# A minibinder against the DUF6907 protein of Streptosporangium canum

A phenylalanine on a target loop marks this site, which runs from a leucine-rich patch, across strands, to a stretch of charged loops. The target is a DUF6907 domain-containing protein from Streptosporangium canum, and the binder is an 88-residue miniprotein with four strands and two helices. Every complex here is modeled, and every binding outcome is a prediction drawn from those models.

Target sequence: MDKLTNATPTTAPATLDLGILKESLTMAQRNGRACVQCGSSDYPLKPAGMLLDIAVVECDSHSWERREAADLPTWLTKPCPAWCTEGHKGSDHPDDRHHASVIYSTDLLTMDFENFGSPSKPQHRPVSLMTDLIQRHLEGEPRICLNDSTDKGTSYYMSLGEAEEIAAHLLQLIAAGRGLAAHQGEGAA

Starting binder: SGIKIFLVRTLTLKEGKLRLSFVYLRDQKGEKRKVVIVQKGDEIAVYDDTKRSRPVIFMIAKEYGVSEEEYAELKEFRKEFKEQVRNQ

Backbone model:
């Protein structure tokens, strides 16, 4: 067994290289003299934000002006479920028109940690599993969403019945694992 | 080729001690991505927020101890950023 159980956690590299990110800007973009998107200096420029330690700017042709939205969520035809913690607005994009609960999070301390930093300045943190209820505004019942904290993580959406079956299987496995450990202790006597 | 930047918006929290830069970009492989670059002092972390179901801002709030009021602000900021991305 080629085992590295005590080595640094092995994680997939982050998909974004911060050094390459900075090097992708021209000197004019880095100095706030050219649009961060197109590189033009032909139009008036205004602040856009910070890219690491670089104050970047954008031209008017790429600026977005916020559209005033109605205060009332006219798309919401049923009252919020009691478990919903989301605010709703008429301006919400169709993809955001859903109810969502608080998120429950469990850190997985017995498996490899993931690097949330860079290769040269690593920040290893536990992987977490996160669950919540989610229901799009036109759906008849909520589902349970399971995510992990990794960049490669997959989101699993389960009906309440599917989630119930998984919970029962987990409880059975927990009982079995604890019984085996207790049985081992008895044998040692 | 290098990385193409489409949009950058920055939110500061914890009285300026925590900076979050939301970036819409095309990476070296040509994949369009939304990332959140979080800075606290010398510490830099990168979160990939491309998948809508991945709860990136919850993960950030948990890791950095963001207050409930700040978390509400962060949720609204992310919604605004997503709207700006869709209007590109």
């Amino acid at each position: 067994m080629d085992k590295l159980t005590n080595a640094t956690p092995t994680t997939a590299p982050a998909t974004l290289d911060l050094g390459i990110l900075k090097e992708s800007l021209t000197m004019a973009q880095r100095n706030g003299r050219a649009c961060v998107q197109c590189g033009s200096s032909d139009y008036p420029l205004k602040p856009a934000g910070m890219l690491l330690d670089i104050a970047v700017v954008e031209c008017d042709s790429h600026s977005w002006e916020r559209r005033e939205a109605a205060d009332l969520p006219t798309w919401l035809t049923k009252p919020c479920p009691a478990w919903c913690t989301e605010g709703h607005k008429g301006s919400d994009h169709p993809d955001d028109r859903h109810h969502a609960s608080v998120i429950y999070s469990t850190d997985l301390l017995t498996m490899d940690f993931e690097n949330f930093g860079s290769p040269s300045k690593p920040q290893h943190r536990p992987v977490s599993l996160m669950t919540d209820l989610i229901q799009r505004h036109l759906e008849g019942e909520p589902r349970i969403c399971l995510n992990d904290s990794t960049d490669k993580g997959t989101s699993y959406y389960m009906s309440l019945g599917e989630a119930e079956e998984i919970a029962a299987h987990l409880l059975q496995l927990i009982a079995a694992g604890r019984g085996l450990a207790a049985h081992q202790g008895e044998g040692a006597a | 080729s290098g990385i193409k930047i489409f949009l950058v918006r920055t939110l500061t929290l914890k009285e300026g001690k925590l900076r979050l830069s939301f970036v819409y970009l095309r990476d070296q492989k040509g994949e369009k991505r939304k990332v959140v670059i979080v800075q606290k002092g010398d510490e830099i972390a990168v979160y990939d927020d491309t998948k809508r179901s991945r709860p990136v801002i919850f993960m950030i709030a948990k890791e950095y101890g963001v207050s409930e009021e700040e978390y509400a602000e962060l949720k609204e900021f992310r919604k605004e950023f997503k709207e700006q991305v869709r209007n590109q």

Each round applies swaps to the template, the best design so far. Residues belong to the binder unless marked as the target's.

## The sheet and the first helix

Round 1. When p.Leu7Glu + p.Lys40Tyr + p.Ala45Val is applied, contact with the target is expected to strengthen. Val45, on the fourth strand, offers target Phe116 more nonpolar surface than alanine does. Tyr40 makes no lasting contact, and Glu7 sits near the like charge of target Glu58, although neighboring Phe6 gains a backbone hydrogen bond to target Gln37. No swap can take sole credit, and all three enter the template.

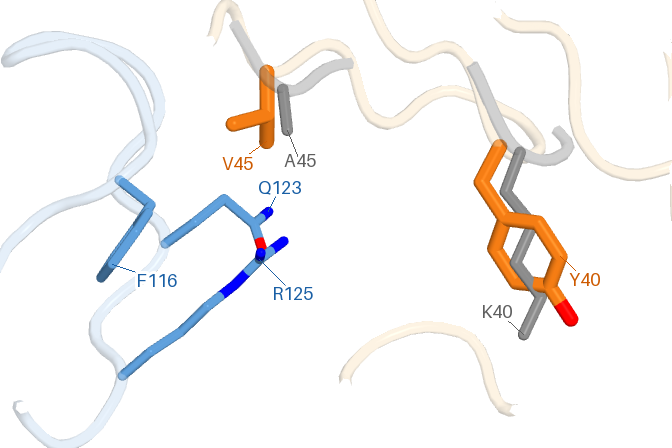
p.Ala45Val and p.Lys40Tyr with target Phe116, Gln123 and Arg125; old side chains are gray, new ones orange and target residues blue. Throughout, dashed lines are the polar contacts of just the one model drawn; the text goes by what most predictions agree on, which may be fewer bonds.

Round 2. Once p.Lys34Leu + p.Pro55Leu is made, the binder is predicted to grip more tightly than the template. Position 34, on the third strand, stays clear of the target. Leu55 meets target Met130 and Asn147 just as proline does, so direct contacts explain little, though leucine may suit the first helix better. Elsewhere, Glu7 gains a hydrogen bond to target Trp64. Both swaps carry forward.

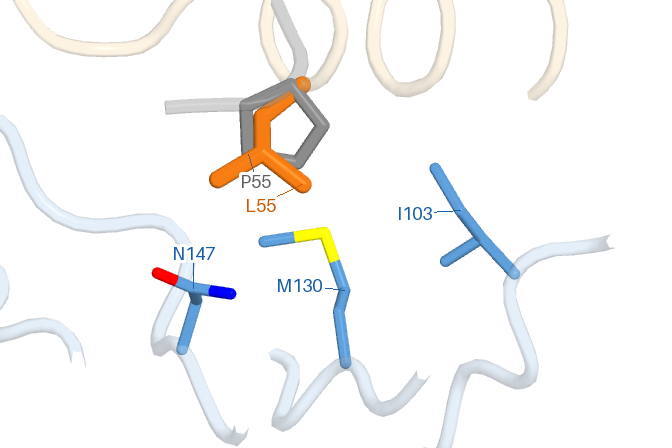
p.Pro55Leu with target Ile103, Met130 and Asn147.

## The fourth strand and the helices

Round 3. After p.Glu43His + p.Arg78Gln, the binder is predicted to bind more loosely. His43 hydrogen-bonds to target Gln123 but gives up glutamate's salt bridge to target Arg125. On the second helix, Gln78 loses arginine's bridge to target Asp96. Either lost charge pair could matter, and the template stands.

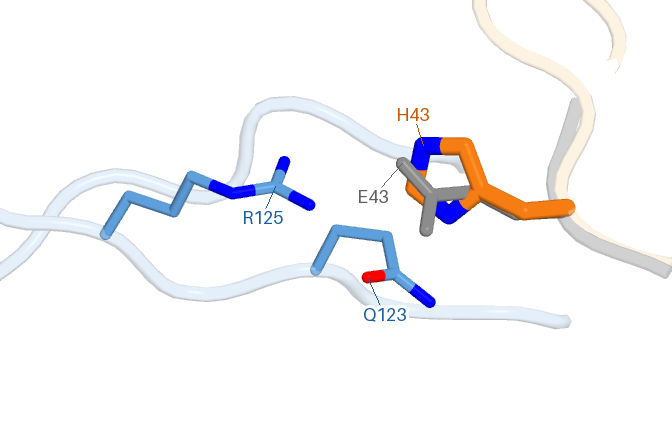
p.Glu43His with target Gln123 and Arg125.

Round 4. The p.Met59Phe + p.Tyr64Ala variant looks, in the model, like a worse binder than the template. On the first helix, flexible Met59 lies against target Met130 and Ser149, whereas the rigid ring meets target Phe116 instead. Ala64 cannot make tyrosine's hydrogen bond to target Arg125. Both changes plausibly cost something, and neither is kept.

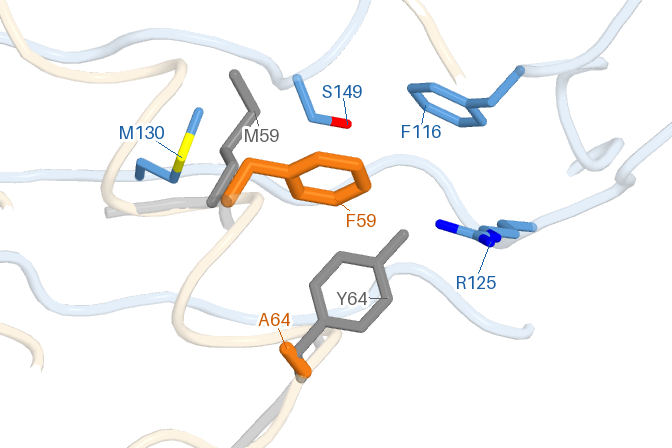
p.Met59Phe and p.Tyr64Ala with target Phe116, Arg125, Met130 and Ser149.

Round 5. When p.Glu7Leu + p.Val45Ala + p.Gln84Lys is applied, contact is expected to weaken sharply. Leu7, on the first strand, removes the like-charge pairing with target Glu58 but also the hydrogen bond to target Trp64. Ala45 only grazes target Phe116, where valine sits snugly. Lys84 rests on target Trp64 as glutamine does. Thinner packing at 45 is a possible cause, though not an isolated one, and the set is dropped.

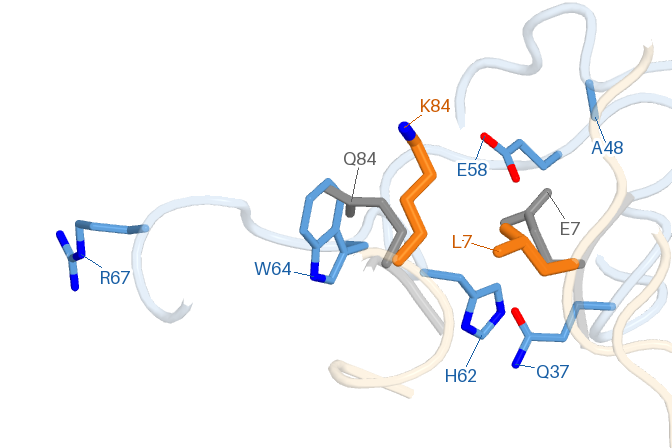
p.Glu7Leu and p.Gln84Lys with target Gln37, Glu58, His62 and Trp64.

Round 6. Once p.Ser1Asp + p.Arg78Gln + p.Lys79Gly is made, the binder is predicted to hold far more loosely. Terminal Ser1 has little contact to lose. The second helix, however, forfeits Arg78's bridge to target Asp96, along with Lys79's bridge to target Asp92 and its hydrogen bond to the backbone of target Gly87. This acidic loop appears to favor positive partners, and glycine may also destabilize the helix. The template stays.

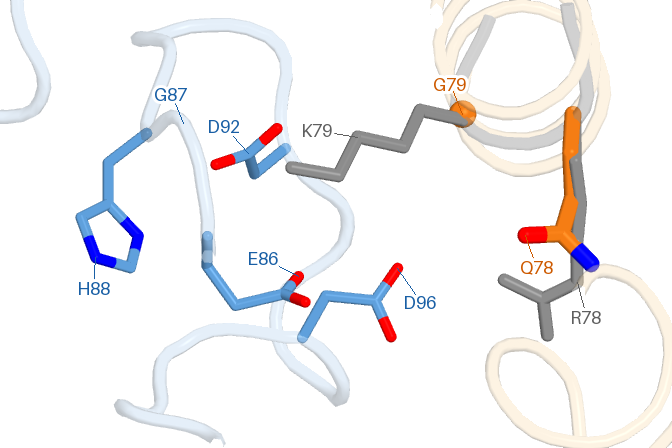
p.Lys79Gly and p.Arg78Gln with target Glu86, Gly87, Asp92 and Asp96.

Round 7. After p.Ser53Lys + p.Arg54Tyr + p.Lys75Tyr, the modeled binding is looser. Lys53 newly reaches target Ile134 and Tyr157. Arg54, early in the first helix, bridges target Glu86 and Asp132; tyrosine offers ring packing and a hydrogen bond to the latter. Tyr75 likewise replaces a salt bridge to target Glu86 with a hydrogen bond and packing. Neutral contacts seem a poor substitute for charge here, and nothing carries forward.

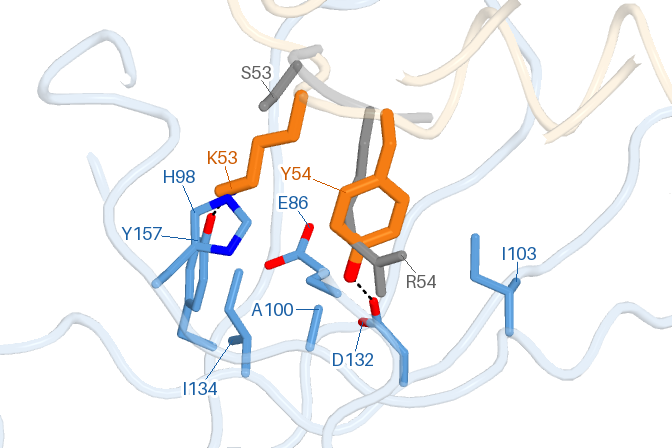
p.Arg54Tyr and p.Ser53Lys with target Glu86, His98, Asp132, Ile134 and Tyr157.

Round 8. The p.Arg9Lys + p.Arg54Trp + p.Met59Phe variant is modeled as a much worse binder. Lys9 keeps the first strand's bridge to target Glu58 but loses a hydrogen bond to the backbone of target Trp64. Trp54 abandons arginine's bridges and merely brushes target His98, while Phe59 again leaves target Met130. The loss at 54 looks the most serious, though the swaps are not separated. All are discarded.

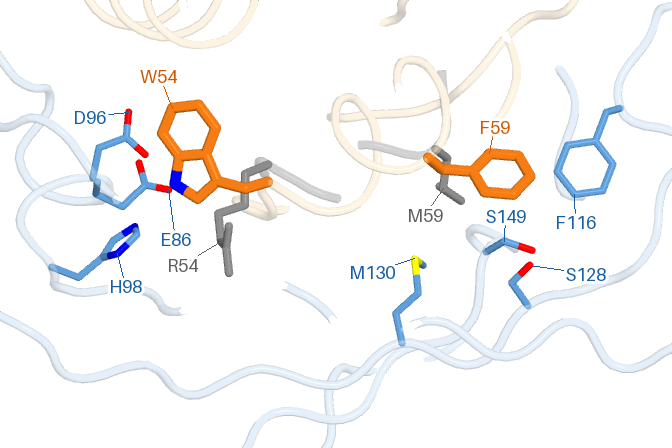
p.Arg54Trp and p.Met59Phe with target Glu86, His98, Phe116, Met130 and Ser149.

Round 9. When p.Phe58Leu + p.Glu76Asp is applied, the interaction is expected to weaken. Phe58 spans target Ile103, Ser105 and Met130, but the smaller leucine reaches only the isoleucine. Asp76 keeps its charge yet loses the bridge to target Lys89. Both side chains appear too short, and the template is retained.

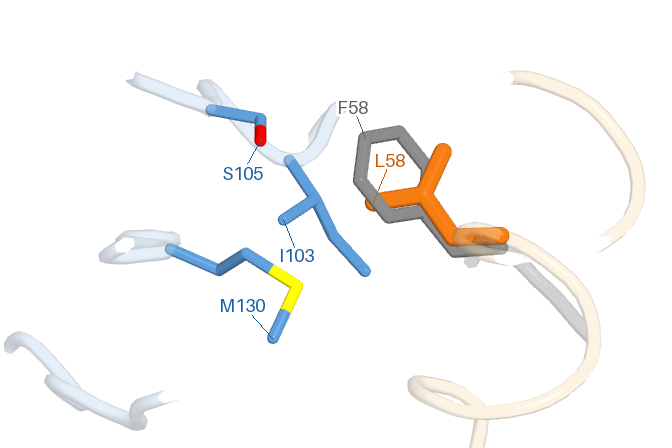
p.Phe58Leu with target Ile103, Ser105 and Met130.

Round 10. Once p.Leu55Ile + p.Glu73Gln is made, the predicted grip is about as tight as the template's. Ile55 preserves leucine's contacts with target Met130 and Asn147. Gln73 loses a salt bridge to target Arg66, which suggests that some charge pairs on the second helix are dispensable. Neither swap is adopted.

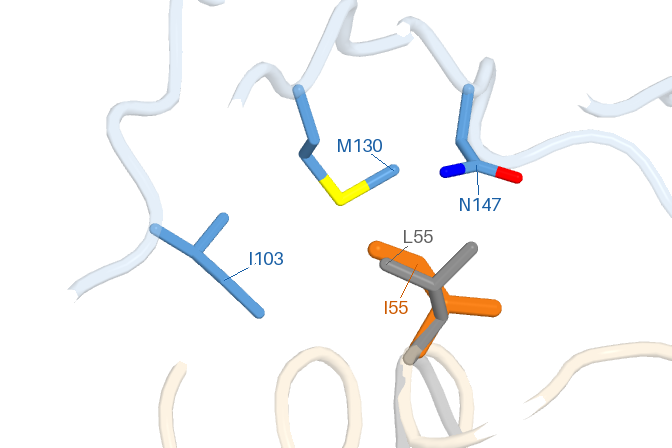
p.Leu55Ile with target Ile103, Met130 and Asn147.

Round 11. After p.Arg9His + p.Leu55Phe + p.Lys62Ile, the binder is predicted to bind as before. Phe55 extends leucine's reach to target Ile103, Asp132 and Cys145. Meanwhile His9 loses the bridge to target Glu58, and Ile62 the bridge to target Asp107. Broader packing may offset those losses, or the bridges may matter little. The template is unchanged.

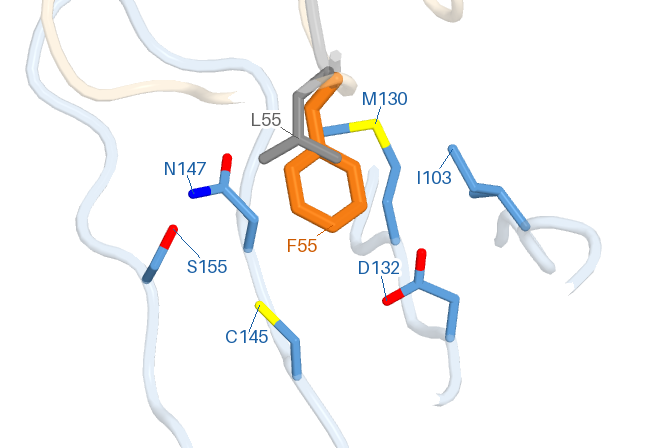
p.Leu55Phe with target Ile103, Met130, Asp132, Cys145 and Asn147.

## The strands, the loops and the helix flanks

Round 12. The p.Val8Met + p.Arg54Ile variant is predicted to be a far poorer binder. Met8 keeps valine's contacts with target Gly49 and Val56 and adds target Met50 and Leu51. Ile54 cannot pair with target Glu86 or Asp132. Every uncharged replacement of Arg54 accompanies a decline, which points to its charge, although methionine could also strain the first strand's fit. Both swaps are dropped.

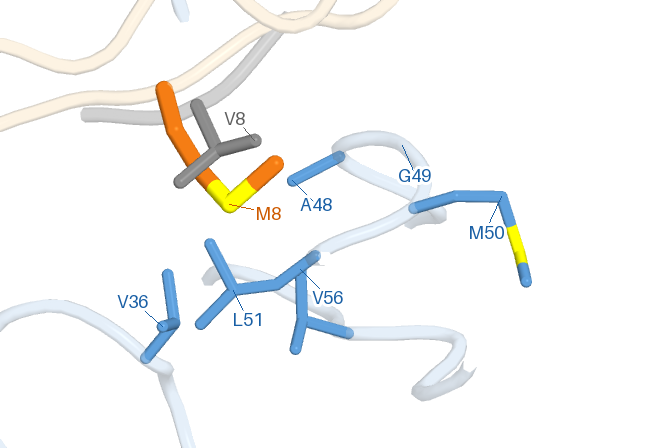
p.Val8Met with target Gly49, Met50, Leu51 and Val56.

Round 13. When p.Val35Ile + p.Lys62Asn + p.Arg78Gln is applied, contact is expected to weaken greatly. Ile35 touches target Leu16 as valine does, while Asn62 and Gln78 lose their bridges to target Asp107 and Asp96. Round 11 tolerates losing the Lys62 bridge, whereas each Gln78 variant fares worse, so Arg78 is the stronger suspect. The template holds.

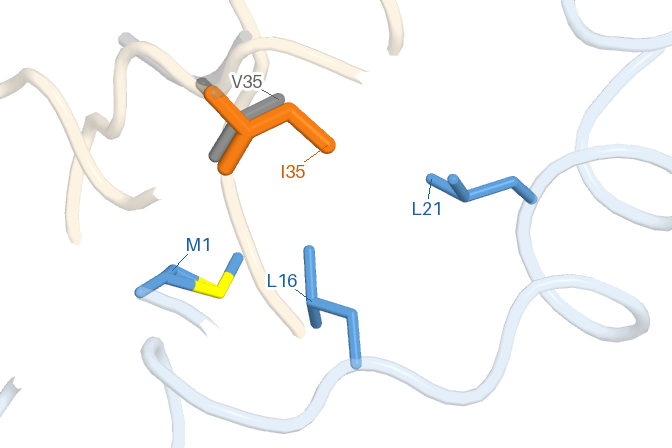
p.Val35Ile with target Met1, Leu16 and Leu21.

Round 14. Once p.Asp49Ala + p.Ile57Val is made, the binder is expected to grip more tightly. Neither loop position 49 nor helix position 57 has a lasting target contact, before or after. Elsewhere, Glu80 gains a bridge to target Lys89 and Lys82 one to target Asp95, while Arg54 and Leu55 shed some packing. The benefit may be indirect, through a small shift in how the helices sit. This design becomes the template.

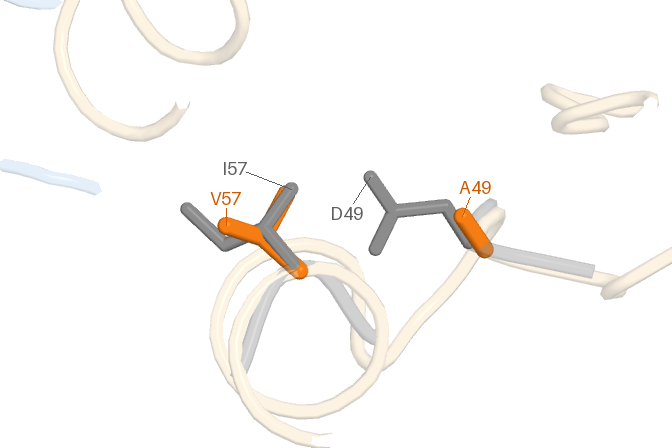
p.Asp49Ala and p.Ile57Val, with no target residue close enough to draw.

Round 15. After p.Glu43Gln + p.Val46Ile, the predicted affinity is about the same. Gln43 trades the bridge to target Arg125 for hydrogen bonds to that residue and target Gln123. Ile46 keeps target Leu18 but loses target Leu16. A polar side chain may be enough at 43, which fits Arg78 being the costlier loss in round 3. The template stays.

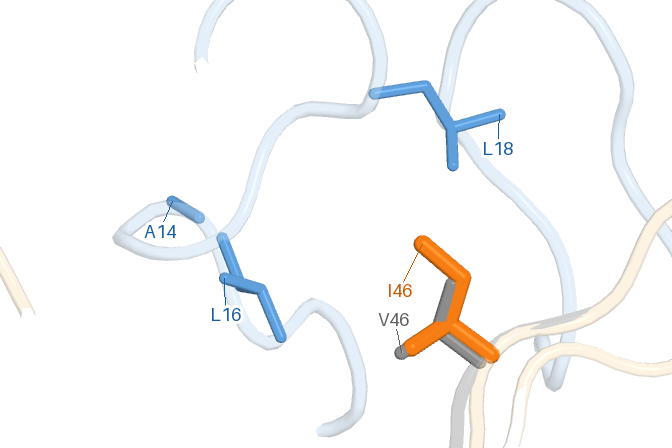
p.Val46Ile with target Ala14, Leu16 and Leu18.

Round 16. The p.Glu7Asp + p.Ile44Leu variant looks neither better nor worse in the model. Asp7 still sits near the like charge of target Glu58. Leu44 keeps target Leu52 and adds target Leu18, while the first strand loses some contacts. These conservative swaps seem tolerated, but neither is kept.

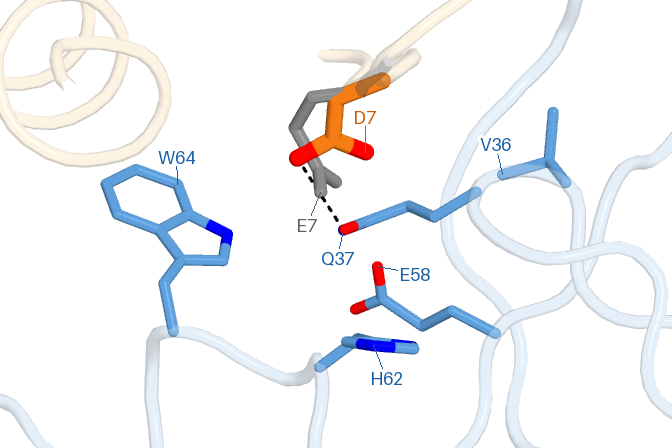
p.Glu7Asp with target Gln37, Glu58, His62 and Trp64.

Round 17. When p.Glu7Leu + p.Lys32Asn + p.Arg86Trp is applied, binding strength is expected to persist unchanged. Leu7 relieves the like-charge pairing with target Glu58, and position 32 stays out of contact. Trp86 keeps arginine's packing against target His93 and Pro94 without a positive charge near target Arg97. Removing these apparent repulsions brings no net gain, and Leu7 alone seems unlikely to explain round 5. The template remains.

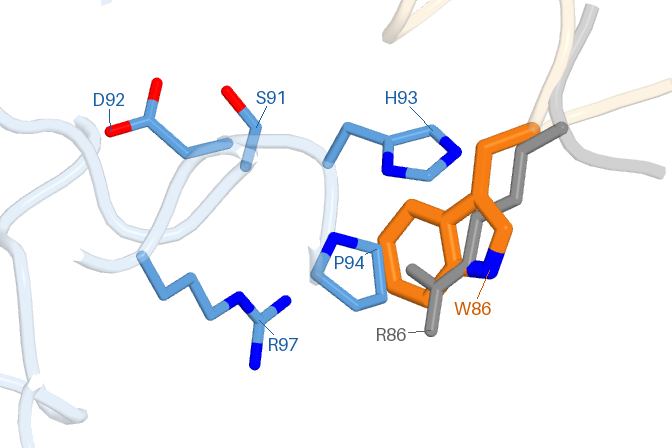
p.Arg86Trp with target His93, Pro94 and Arg97.

Round 18. Once p.Gln28Asp + p.Gln88Asn is made, the computed grip roughly matches the template's. The shorter Asp28 only skims target Ile20, and terminal Asn88 loses glutamine's hydrogen bond to target Gln37. These loop contacts appear to contribute little, and the swaps are not retained.

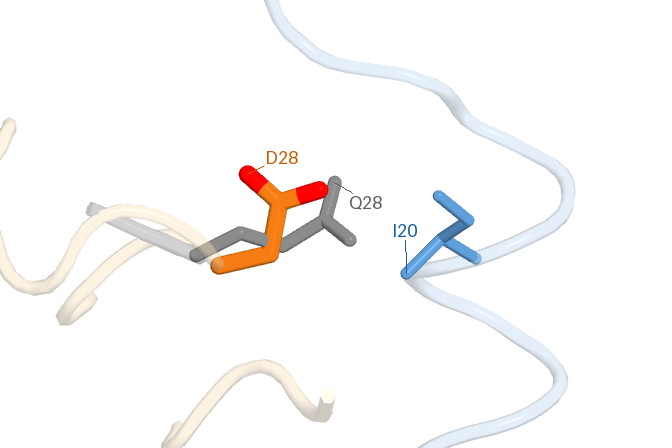
p.Gln28Asp with target Ile20.

## The whole interface

The best design is the round 14 template, carrying p.Leu7Glu + p.Lys34Leu + p.Lys40Tyr + p.Ala45Val + p.Asp49Ala + p.Pro55Leu + p.Ile57Val. It is predicted to bind far better than the starting binder, with a confidently modeled interface.

Final binder: SGIKIFEVRTLTLKEGKLRLSFVYLRDQKGEKRLVVIVQYGDEIVVYDATKRSRLVVFMIAKEYGVSEEEYAELKEFRKEFKEQVRNQ

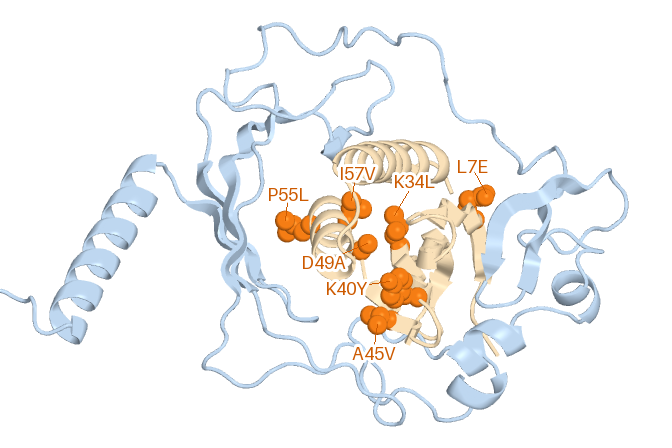
The final complex, with the target pale blue, the binder pale orange and side chains that differ from the start as orange spheres.

The predictions favor nonpolar strand contacts: Ile3, Ile5, Val8, Ile44 and Val46 cover the target's leucine-rich patch, and Val45 and Tyr47 meet target Phe116. On the first helix, they favor a large ring at 58 and flexible methionine at 59 against target Met130, with Tyr64 hydrogen-bonding to target Arg125. Position 55 accepts leucine, isoleucine or phenylalanine.

The most consistent preference is for arginine at 54, facing target Asp132, and at 78, facing target Asp96. Lys79 and Glu76 appear to help by reaching target Asp92 and Lys89. Charge seems less critical at 7, 43, 73 and 86. Because swaps always come in groups, each assignment remains an inference. The models argue against neutralizing Arg54 or Arg78, shrinking the side chains at 45, 58, 64 or 79, and putting phenylalanine at 59.